# Minibinder mutations against a DUF4352 domain

The target was a DUF4352 domain-containing protein from Cyanophyceae.

Target sequence: MLPYLTAFLLLSGLPPEPQAFPSPSVQGPGPTIQLVAEKEPNAKIVRVTAAQIQSEQIAGAWFYTLKVNAVNNTSGTVNKVFINYEIYAPNSQKLLFAGKAALQPQNLLTGEEGRAQLMVNQGGRVKVTLVEWISPEKGYKTYEQMQEFP

Starting binder: QRLRRRLSKEALRKILEKLRELKENQGGSDNKDQVLPIPVYNDDGEKYDEFEGNTIEELIEKIEELLQ

The predicted pose of the binder on its target:
């Protein structure tokens, strides 16, 4: 019993709230249609291609780092790309945190990949909800990716 | 009153090194306004300390002061 509890604490990167692990609500089949549509490579949007939270314990302190990759599939340069994300508790629908990550570099040519790496407050399951960018020609644009990684 | 456990200087140096790495990798200022407390947990999974600041730079400065 103890080894499994210890491994869970180390892997999740989130201290267990006492008795507070939410019941998982994603056990039913997810809507696969949206995932298939979001994987179409020719959409004229900025799309997140990878997102993950890495956890590391250093001297008793837990560090959580969100790493995001996204690609500019639009026909022109975009700038100020922001990735809206949500962090959920393991095996549940409990939302733990919602935030935004800014990509670097701030200007992406068509076909270029941008990256964000930032500290976050906890580990968990990452869902990308909305991608935002500025098109110099078309103004503010969004894409509702709504995709959990992995 | 909650008591804070003092971390050894070796522990603080390791944490400082990680924070400096994250500062270098975080890039532009657009990501700097996120408040990022760093909790420290005991073996029972209870939080007994944390590093608080408004930015990674503030956390670095606080730890550098503790190492003086």
């Amino acid at each position: 019993m103890l080894p499994y509890l210890t491994a869970f604490l180390l892997l999740s990167g989130l201290p267990p709230e006492p008795q507070a692990f939410p019941s998982p609500s994603v056990q039913g089949p997810g809507p696969t249609i949206q995932l298939v549509a979001e994987k179409e490579p020719n959409a004229k949007i900025v799309r997140v291609t990878a997102a993950q939270i890495q956890s590391e314990q250093i001297a008793g302190a837990w560090f959580y780092t969100l790493k995001v990759n996204a690609v500019n599939n639009t026909s022109g340069t975009v700038n100020k790309v922001f990735i809206n994300y949500e962090i959920y508790a393991p095996n549940s629908q409990k939302l733990l945190f919602a935030g935004k990550a800014a990509l670097q570099p701030q200007n992406l040519l068509t076909g270029e990949e941008g990256r964000a790496q930032l500290m976050v407050n906890q580990g968990g399951r990452v869902k990308v909800t909305l991608v935002e960018w500025i098109s110099p020609e078309k103004g503010y644009k969004t894409y509702e990716q709504m995709q959990e990684f992995p | 009153q909650r008591l804070r456990r003092r971390l050894s200087k070796e522990a603080l140096r390791k944490i400082l090194e990680k924070l400096r790495e994250l500062k270098e990798n975080q890039g532009g200022s657009d990501n700097k306004d996120q408040v990022l407390p760093i909790p420290v947990y005991n073996d029972d999974g209870e939080k007994y300390d944390e590093f608080e600041g408004n930015t990674i730079e503030e956390l670095i400065e606080k730890i550098e002061e503790l190492l003086q």

All structures and binding outcomes here were model predictions, and experiments might show something different.

## The binder's loop and helices

Round 1 put arginine in place of Gln34, a binder loop residue that grazed the target's Tyr85, Phe97, Met119 and Val120. The mutation was predicted to leave binding about unchanged, so the starting design remained the current lead. The binder settled differently, with Arg34 just reaching target Lys100 and binder Leu19 meeting target Met119.

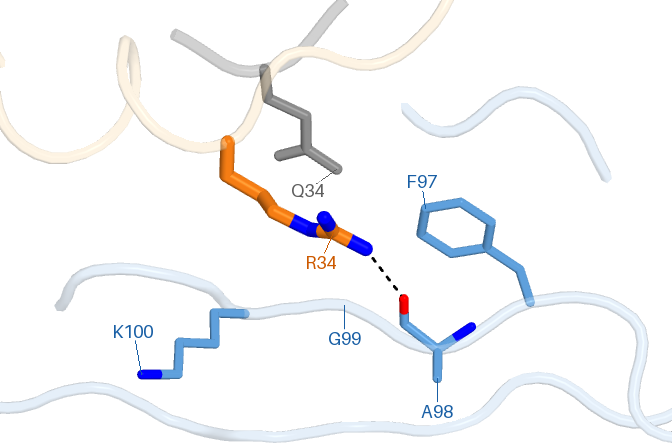
Arginine (orange) in place of Gln34 (gray) near target Phe97 and Lys100 (blue), with the old binder overlaid on the new pose. Dashes in these pictures mark polar contacts in a single prediction; the text goes by what most predictions agree on, which may be fewer bonds.

Round 2 tried phenylalanine in place of Lys14, which lightly brushed target Ile58 from helix 1. Computed against the current lead, the outcome was strongly negative for binding. The variant could not be placed reliably on the target. A bulky ring may have been hard to accommodate, but the contacts did not establish that.

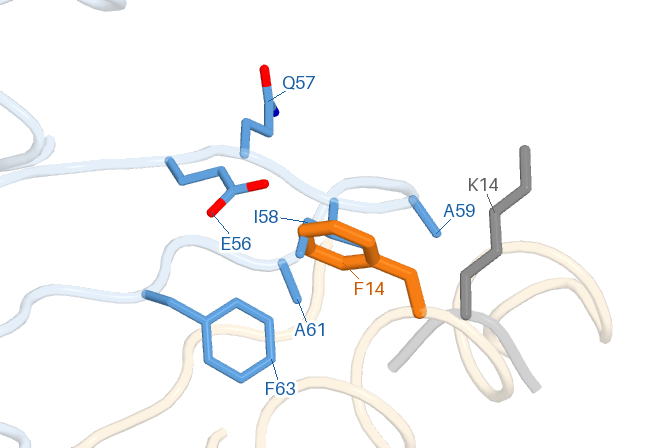
Phenylalanine in place of Lys14, overlaid on the earlier pose near target Ile58 and Ala59.

Round 3 placed phenylalanine in helix 2 in place of Ile56, which rested against target Met119. Relative to the current lead, this made an equivalent predicted binder, and it was not kept. Phe56 had no consistent target partner, and binder Ile15 lost target Ala59, so both contacts appeared dispensable.

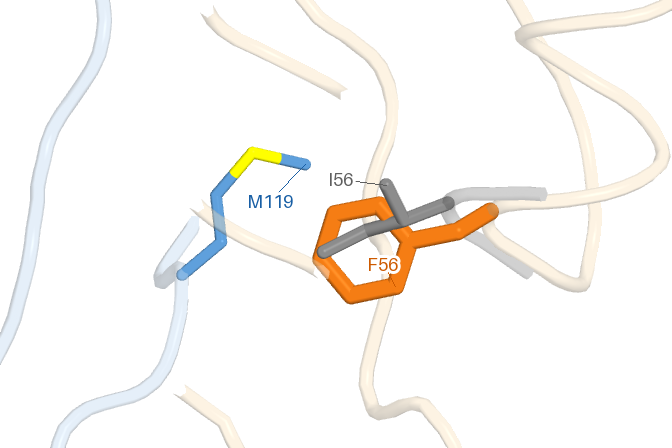
Phenylalanine in place of Ile56, beside target Met119.

Round 4 combined alanine in place of Ile15 with isoleucine in place of Leu36. Ile15 had lain against the target's Ala59, Ala61 and Phe63, and Leu36, in strand 1, against its Met119 and Val120. The variant's modelled binding fell far below the current lead's. No dependable binding arrangement emerged. Alanine removed hydrophobic bulk and isoleucine moved a branch nearer the backbone; either could have been responsible.

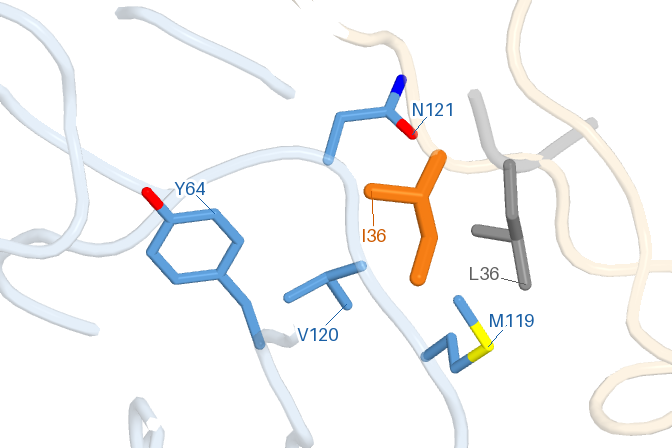
Isoleucine in place of Leu36, overlaid on the earlier pose near target Met119 and Val120.

Round 5 introduced tyrosine in place of Lys32, a loop residue without a stable target partner. The mutation improved predicted binding, and the variant became the current lead. Tyr32 had no lasting contact either, but binder Pro37, Ile38 and Leu59 gained target Asn121, Ala61 and Met119, respectively, while binder Ile15 lost target Ala59. The benefit may therefore have been indirect, through the way the binder sat.

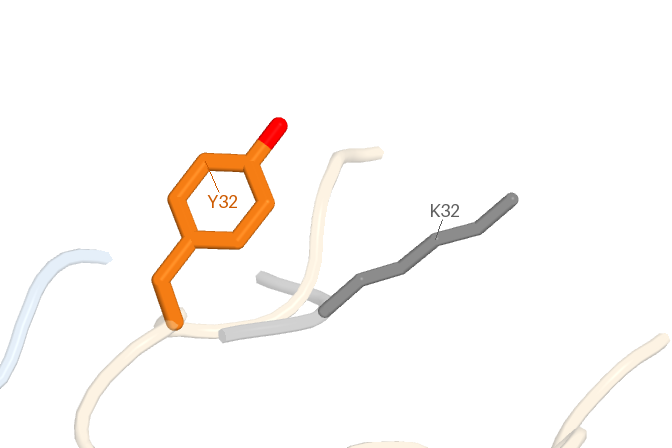
Tyrosine in place of Lys32, with the old binder overlaid on the new pose and no target residue close enough to draw.

## Strand 1 and helix 1

Round 6 used isoleucine in place of Pro37, which leaned on target Asn121. The computed outcome was strongly positive for binding, and this variant took over as the current lead. The backbone of Ile37 hydrogen-bonded to Asn121, although binder Leu36 lost target Val120. Proline lacks an amide hydrogen and restricts the backbone, so replacing it plausibly let the strand bond more comfortably.

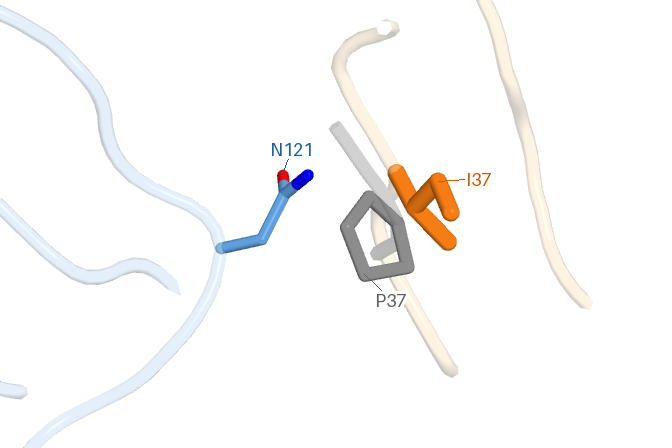
Isoleucine in place of Pro37, beside target Asn121.

Round 7 tested glutamine in place of Leu36, which lay against target Met119. Relative to the current lead, this made a poorer predicted binder. Gln36 still reached Met119, but binder Leu59 no longer did. A polar amide was probably a worse partner than leucine for methionine's greasy side chain.

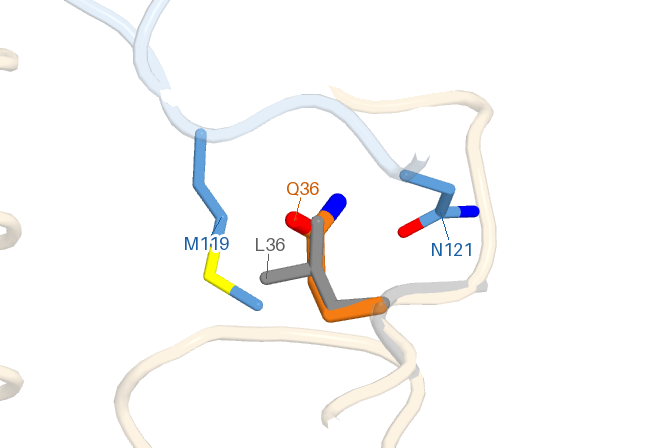
Glutamine in place of Leu36, near target Met119 and Asn121.

Round 8 put arginine in place of Ile37, whose backbone bonded to target Asn121. The variant's expected binding paralleled that of the current lead, which stayed. Arg37 made the same bond despite its very different chemistry, suggesting that the backbone mattered more here than the side chain.

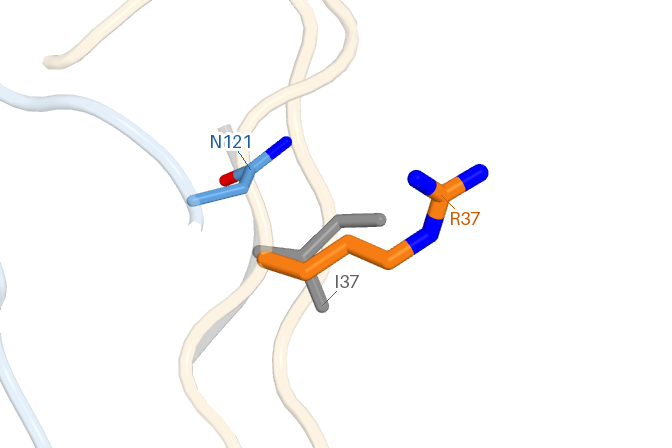
Arginine in place of Ile37, beside target Asn121.

Round 9 tried alanine in place of Lys18, which formed a salt bridge with target Glu56 and lay along target Ile58 and Phe63. The mutation impaired predicted binding. Ala18 retained only Phe63. Lysine had likely served twice over, its charged tip pairing with the acid and its hydrocarbon stem covering nonpolar surface.

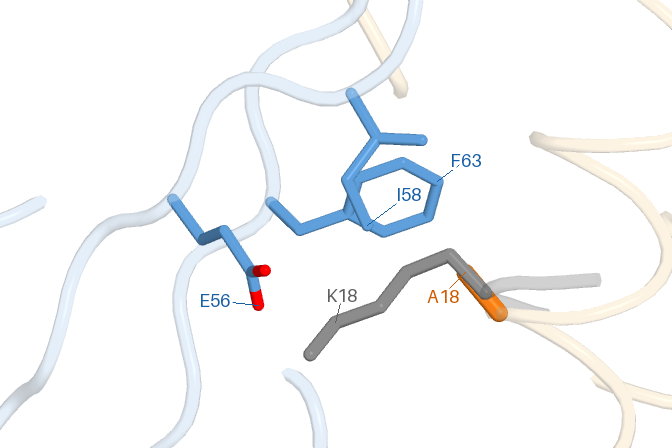
Alanine in place of Lys18, facing target Glu56, Ile58 and Phe63.

Round 10 introduced leucine in place of Val40, a strand residue touching target Gly60 and Ala61. Computed against the current lead, the outcome was flat for binding, and valine stayed. Leu40 kept Ala61 but lost Gly60, while binder Ile37 settled against target Asn121. The extra bulk apparently offered no net advantage.

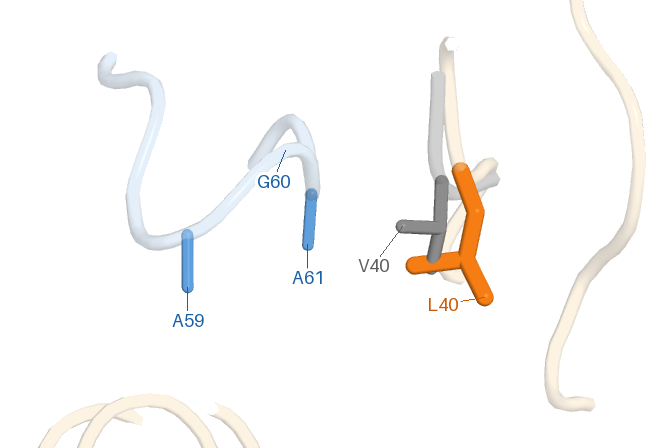
Leucine in place of Val40, near target Gly60 and Ala61.

Round 11 paired lysine in place of Leu22 with lysine in place of Ile38. Leu22 had touched the target's Phe63 and Thr65, and Ile38 its Ala61, Phe63 and Met119. Together the mutations made a far poorer predicted binder than the current lead. The complex could not be modelled with confidence. Burying charge against this largely hydrophobic patch was probably costly, though the two lysines were never tested separately.

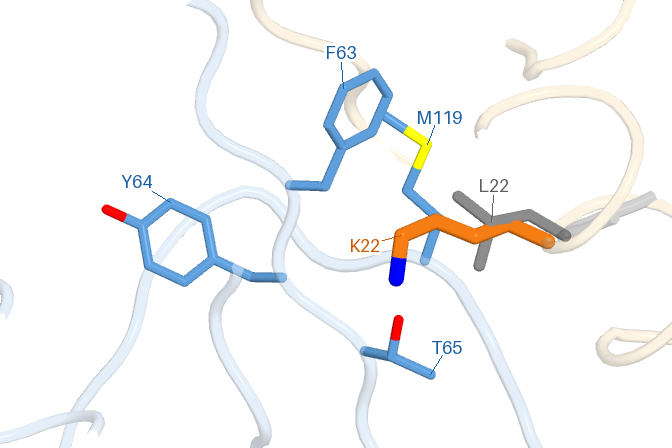
Lysine in place of Leu22, overlaid on the earlier pose near target Phe63, Thr65 and Met119.

## The loop and the flanks of helix 1

Round 12 tested lysine in place of Gln34, which by then rested on target Phe97 and Asn121. The variant's modelled binding underperformed the current lead's. The binder moved, Lys34 kept only Phe97, and binder Asn31 lost its hydrogen bond to the backbone of target Met119. Arginine had been tolerated here in the starting design, so disturbed loop contacts seemed a likelier cause than charge alone.

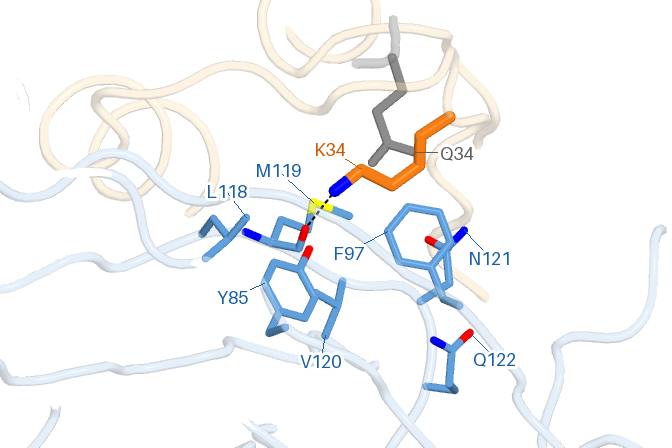
Lysine in place of Gln34, near target Phe97 and Asn121.

Round 13 put methionine in place of Gln26, which touched target Gln117 and Leu118 and hydrogen-bonded to the backbone of target Met119. The mutation had no appreciable effect on predicted binding and was set aside. Met26 kept only Leu118; binder Leu22 also lost target Phe63, and binder Asn31 its bond to Met119. The contacts did not explain why these losses cost so little.

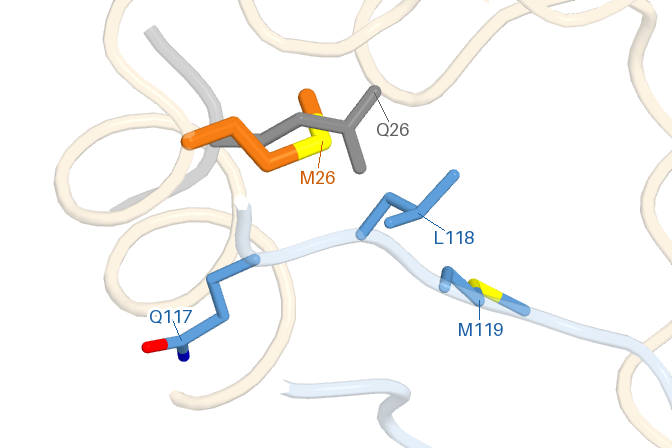
Methionine in place of Gln26, near target Gln117, Leu118 and Met119.

Round 14 combined asparagine in place of that same Gln26 with valine in place of Ile37, the backbone partner of target Asn121. The computed outcome was flat, leaving the current lead in place. Asn26 touched only target Gln117, and Val37 preserved the backbone bond. Binder Asn31 and Ile56 let go of target Met119, but binder Tyr32 hydrogen-bonded to its backbone and lay against it and Leu118, perhaps compensating.

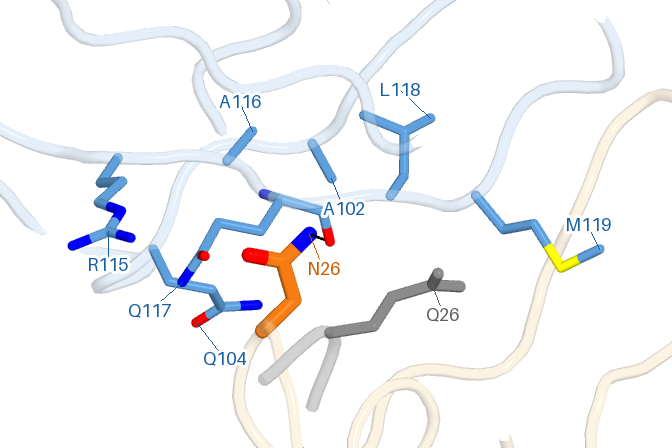
Asparagine in place of Gln26, near target Gln117, Leu118 and Met119.

Round 15 tried valine in place of Lys14, which skimmed target Ile58. This made an equivalent predicted binder, and the current lead was retained. Val14 sat more firmly against Ile58, and binder Ile15 and Tyr32 gained target Ala59 and Leu118, respectively, while binder Asn31 lost its bond to target Met119. Since valine was tolerated, phenylalanine's earlier trouble may have reflected size or shape more than lost charge.

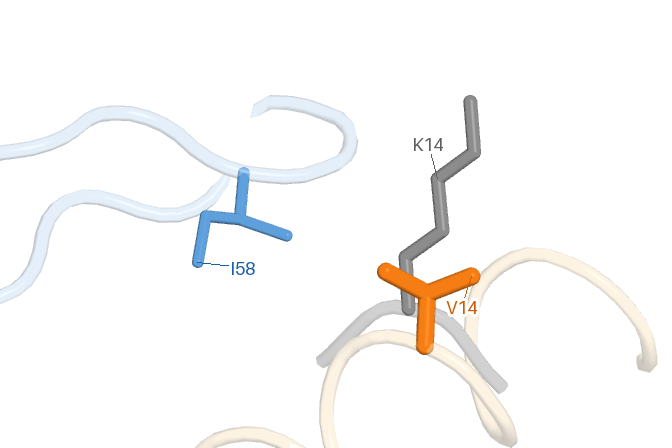
Valine in place of Lys14, beside target Ile58.

## Strand 1 and the loop preceding it

Round 16 joined glutamine in place of Leu36 with leucine in place of Ile37, residues that met target Met119 and Asn121, respectively. The variant's expected binding fell short of the current lead's. Gln36 only grazed those target residues, whereas Leu37 kept the backbone bond and also rested against Asn121. Glutamine had been unfavorable alone in round 7, making it the likelier cause.

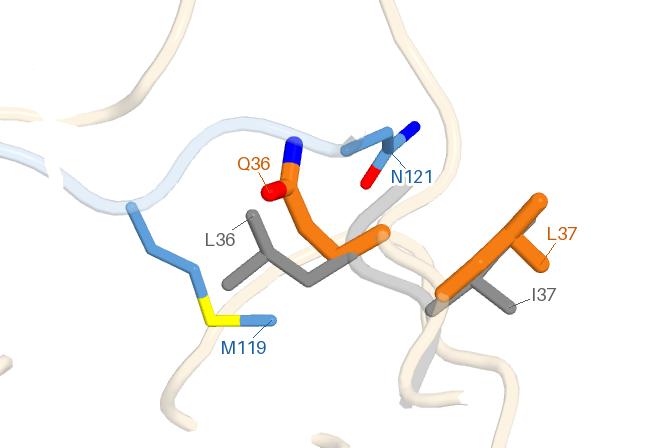
Glutamine in place of Leu36 and leucine in place of Ile37, near target Met119 and Asn121.

Round 17 introduced histidine in place of Pro39, which shared a main-chain hydrogen bond with target Trp62. The mutation improved predicted binding and was carried into a new current lead. His39 made the same bond, so the contacts left the gain unexplained. Proline generally suits strands poorly, and removing it may have eased the pairing.

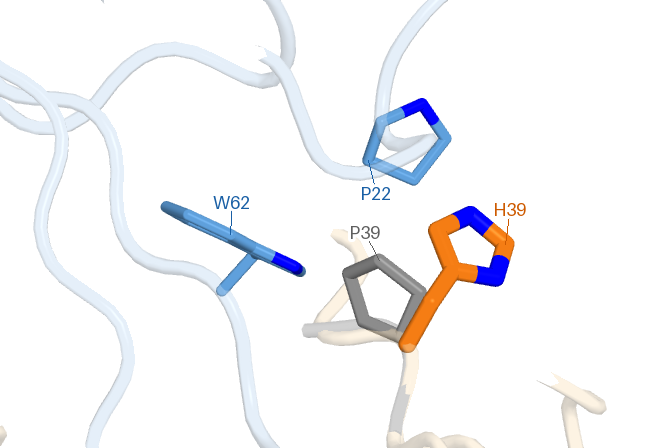
Histidine in place of Pro39, near target Pro22 and Trp62.

Round 18 combined glycine in place of Asp33, which had no regular target partner, with proline in place of Gln34, which touched target Phe97 and Asn121. The computed outcome was positive for binding, and the pair joined the current lead. Gly33 brushed target Tyr85, Phe97 and Leu118, while Pro34 added target Val120 to glutamine's partners.

Binder Leu19 and Asp30 gained target Met119 and Phe82, respectively, and binder Asn31 replaced Ser29 in bonding to the backbone of target Ala102. Binder Leu22 lost target Phe63, and Ile37 lost its bond to Asn121, which was evidently not indispensable. Flexible glycine beside rigid proline may have fitted the loop to this nonpolar surface, but neither could be credited alone.

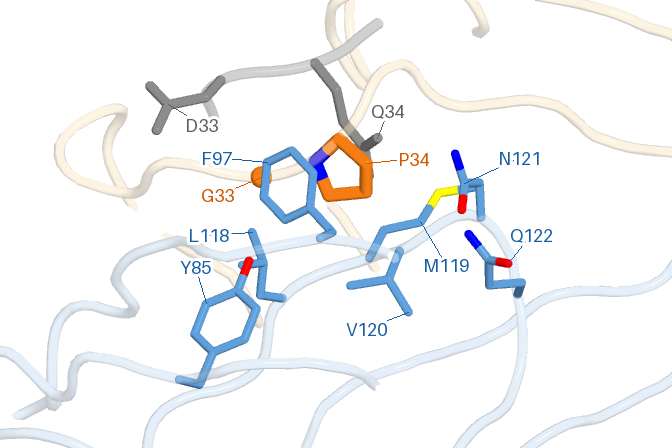
Glycine in place of Asp33 and proline in place of Gln34, near target Tyr85, Phe97, Val120 and Asn121.

Round 19 put arginine in place of Leu36, which now lay against target Met119 and Val120. Relative to the current lead, this made a poorer predicted binder. Arg36 kept only Met119. Binder Asp30 lost target Phe82, and binder Asn31 lost target Ala102 and Leu118. Gains elsewhere, including Ile37's restored bond to target Asn121, did not compensate. As with glutamine, a polar group seemed ill suited to this site.

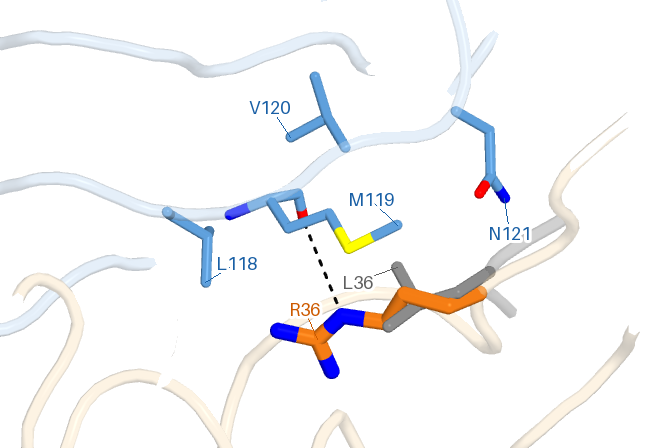
Arginine in place of Leu36, near target Met119 and Val120.

## The whole interface

The best design came from round 18 and carried Tyr32, Gly33, Pro34, Ile37 and His39. Its interface was modelled with confidence, and its predicted binding was far better than the starting binder's.

Final binder: QRLRRRLSKEALRKILEKLRELKENQGGSDNYGPVLIIHVYNDDGEKYDEFEGNTIEELIEKIEELLQ

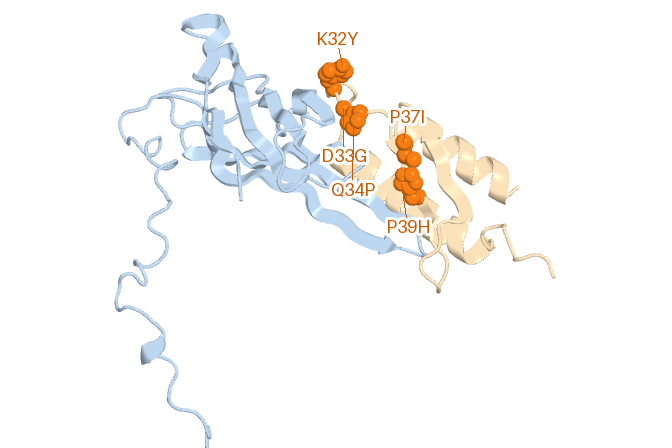
The final complex, with the target pale blue, the binder pale orange and side chains that differ from the start as orange spheres.

The predictions favored hydrophobic cover for the target's Ala61, Phe63, Met119 and Val120, supplied by the binder's Ile15, Leu19, Leu22, Leu36 and Ile38. The evidence was most direct for Leu36; positions 15, 22 and 38 changed only in double mutations, and 19 never did. At binder position 18, a long, positively charged side chain suited target Glu56 and Ile58.

They also favored a proline-free strand at binder positions 37 and 39, with varied side chains tolerated at 37 and the backbones of His39 and Tyr41 pairing with target Trp62 and Gly60. In the loop, they preferred Gly33 with Pro34 near target Phe97, and tyrosine at 32, which ultimately lay against target Phe97, Gly99 and Lys100 and bonded to Tyr85 and Lys100. Binder positions 26, 40 and 56 accepted the alternatives tried.

The predictions argued against phenylalanine at binder position 14, alanine at 18, lysine at 34, polar or charged side chains at 36, alanine at 15 combined with isoleucine at 36, and paired lysines at 22 and 38.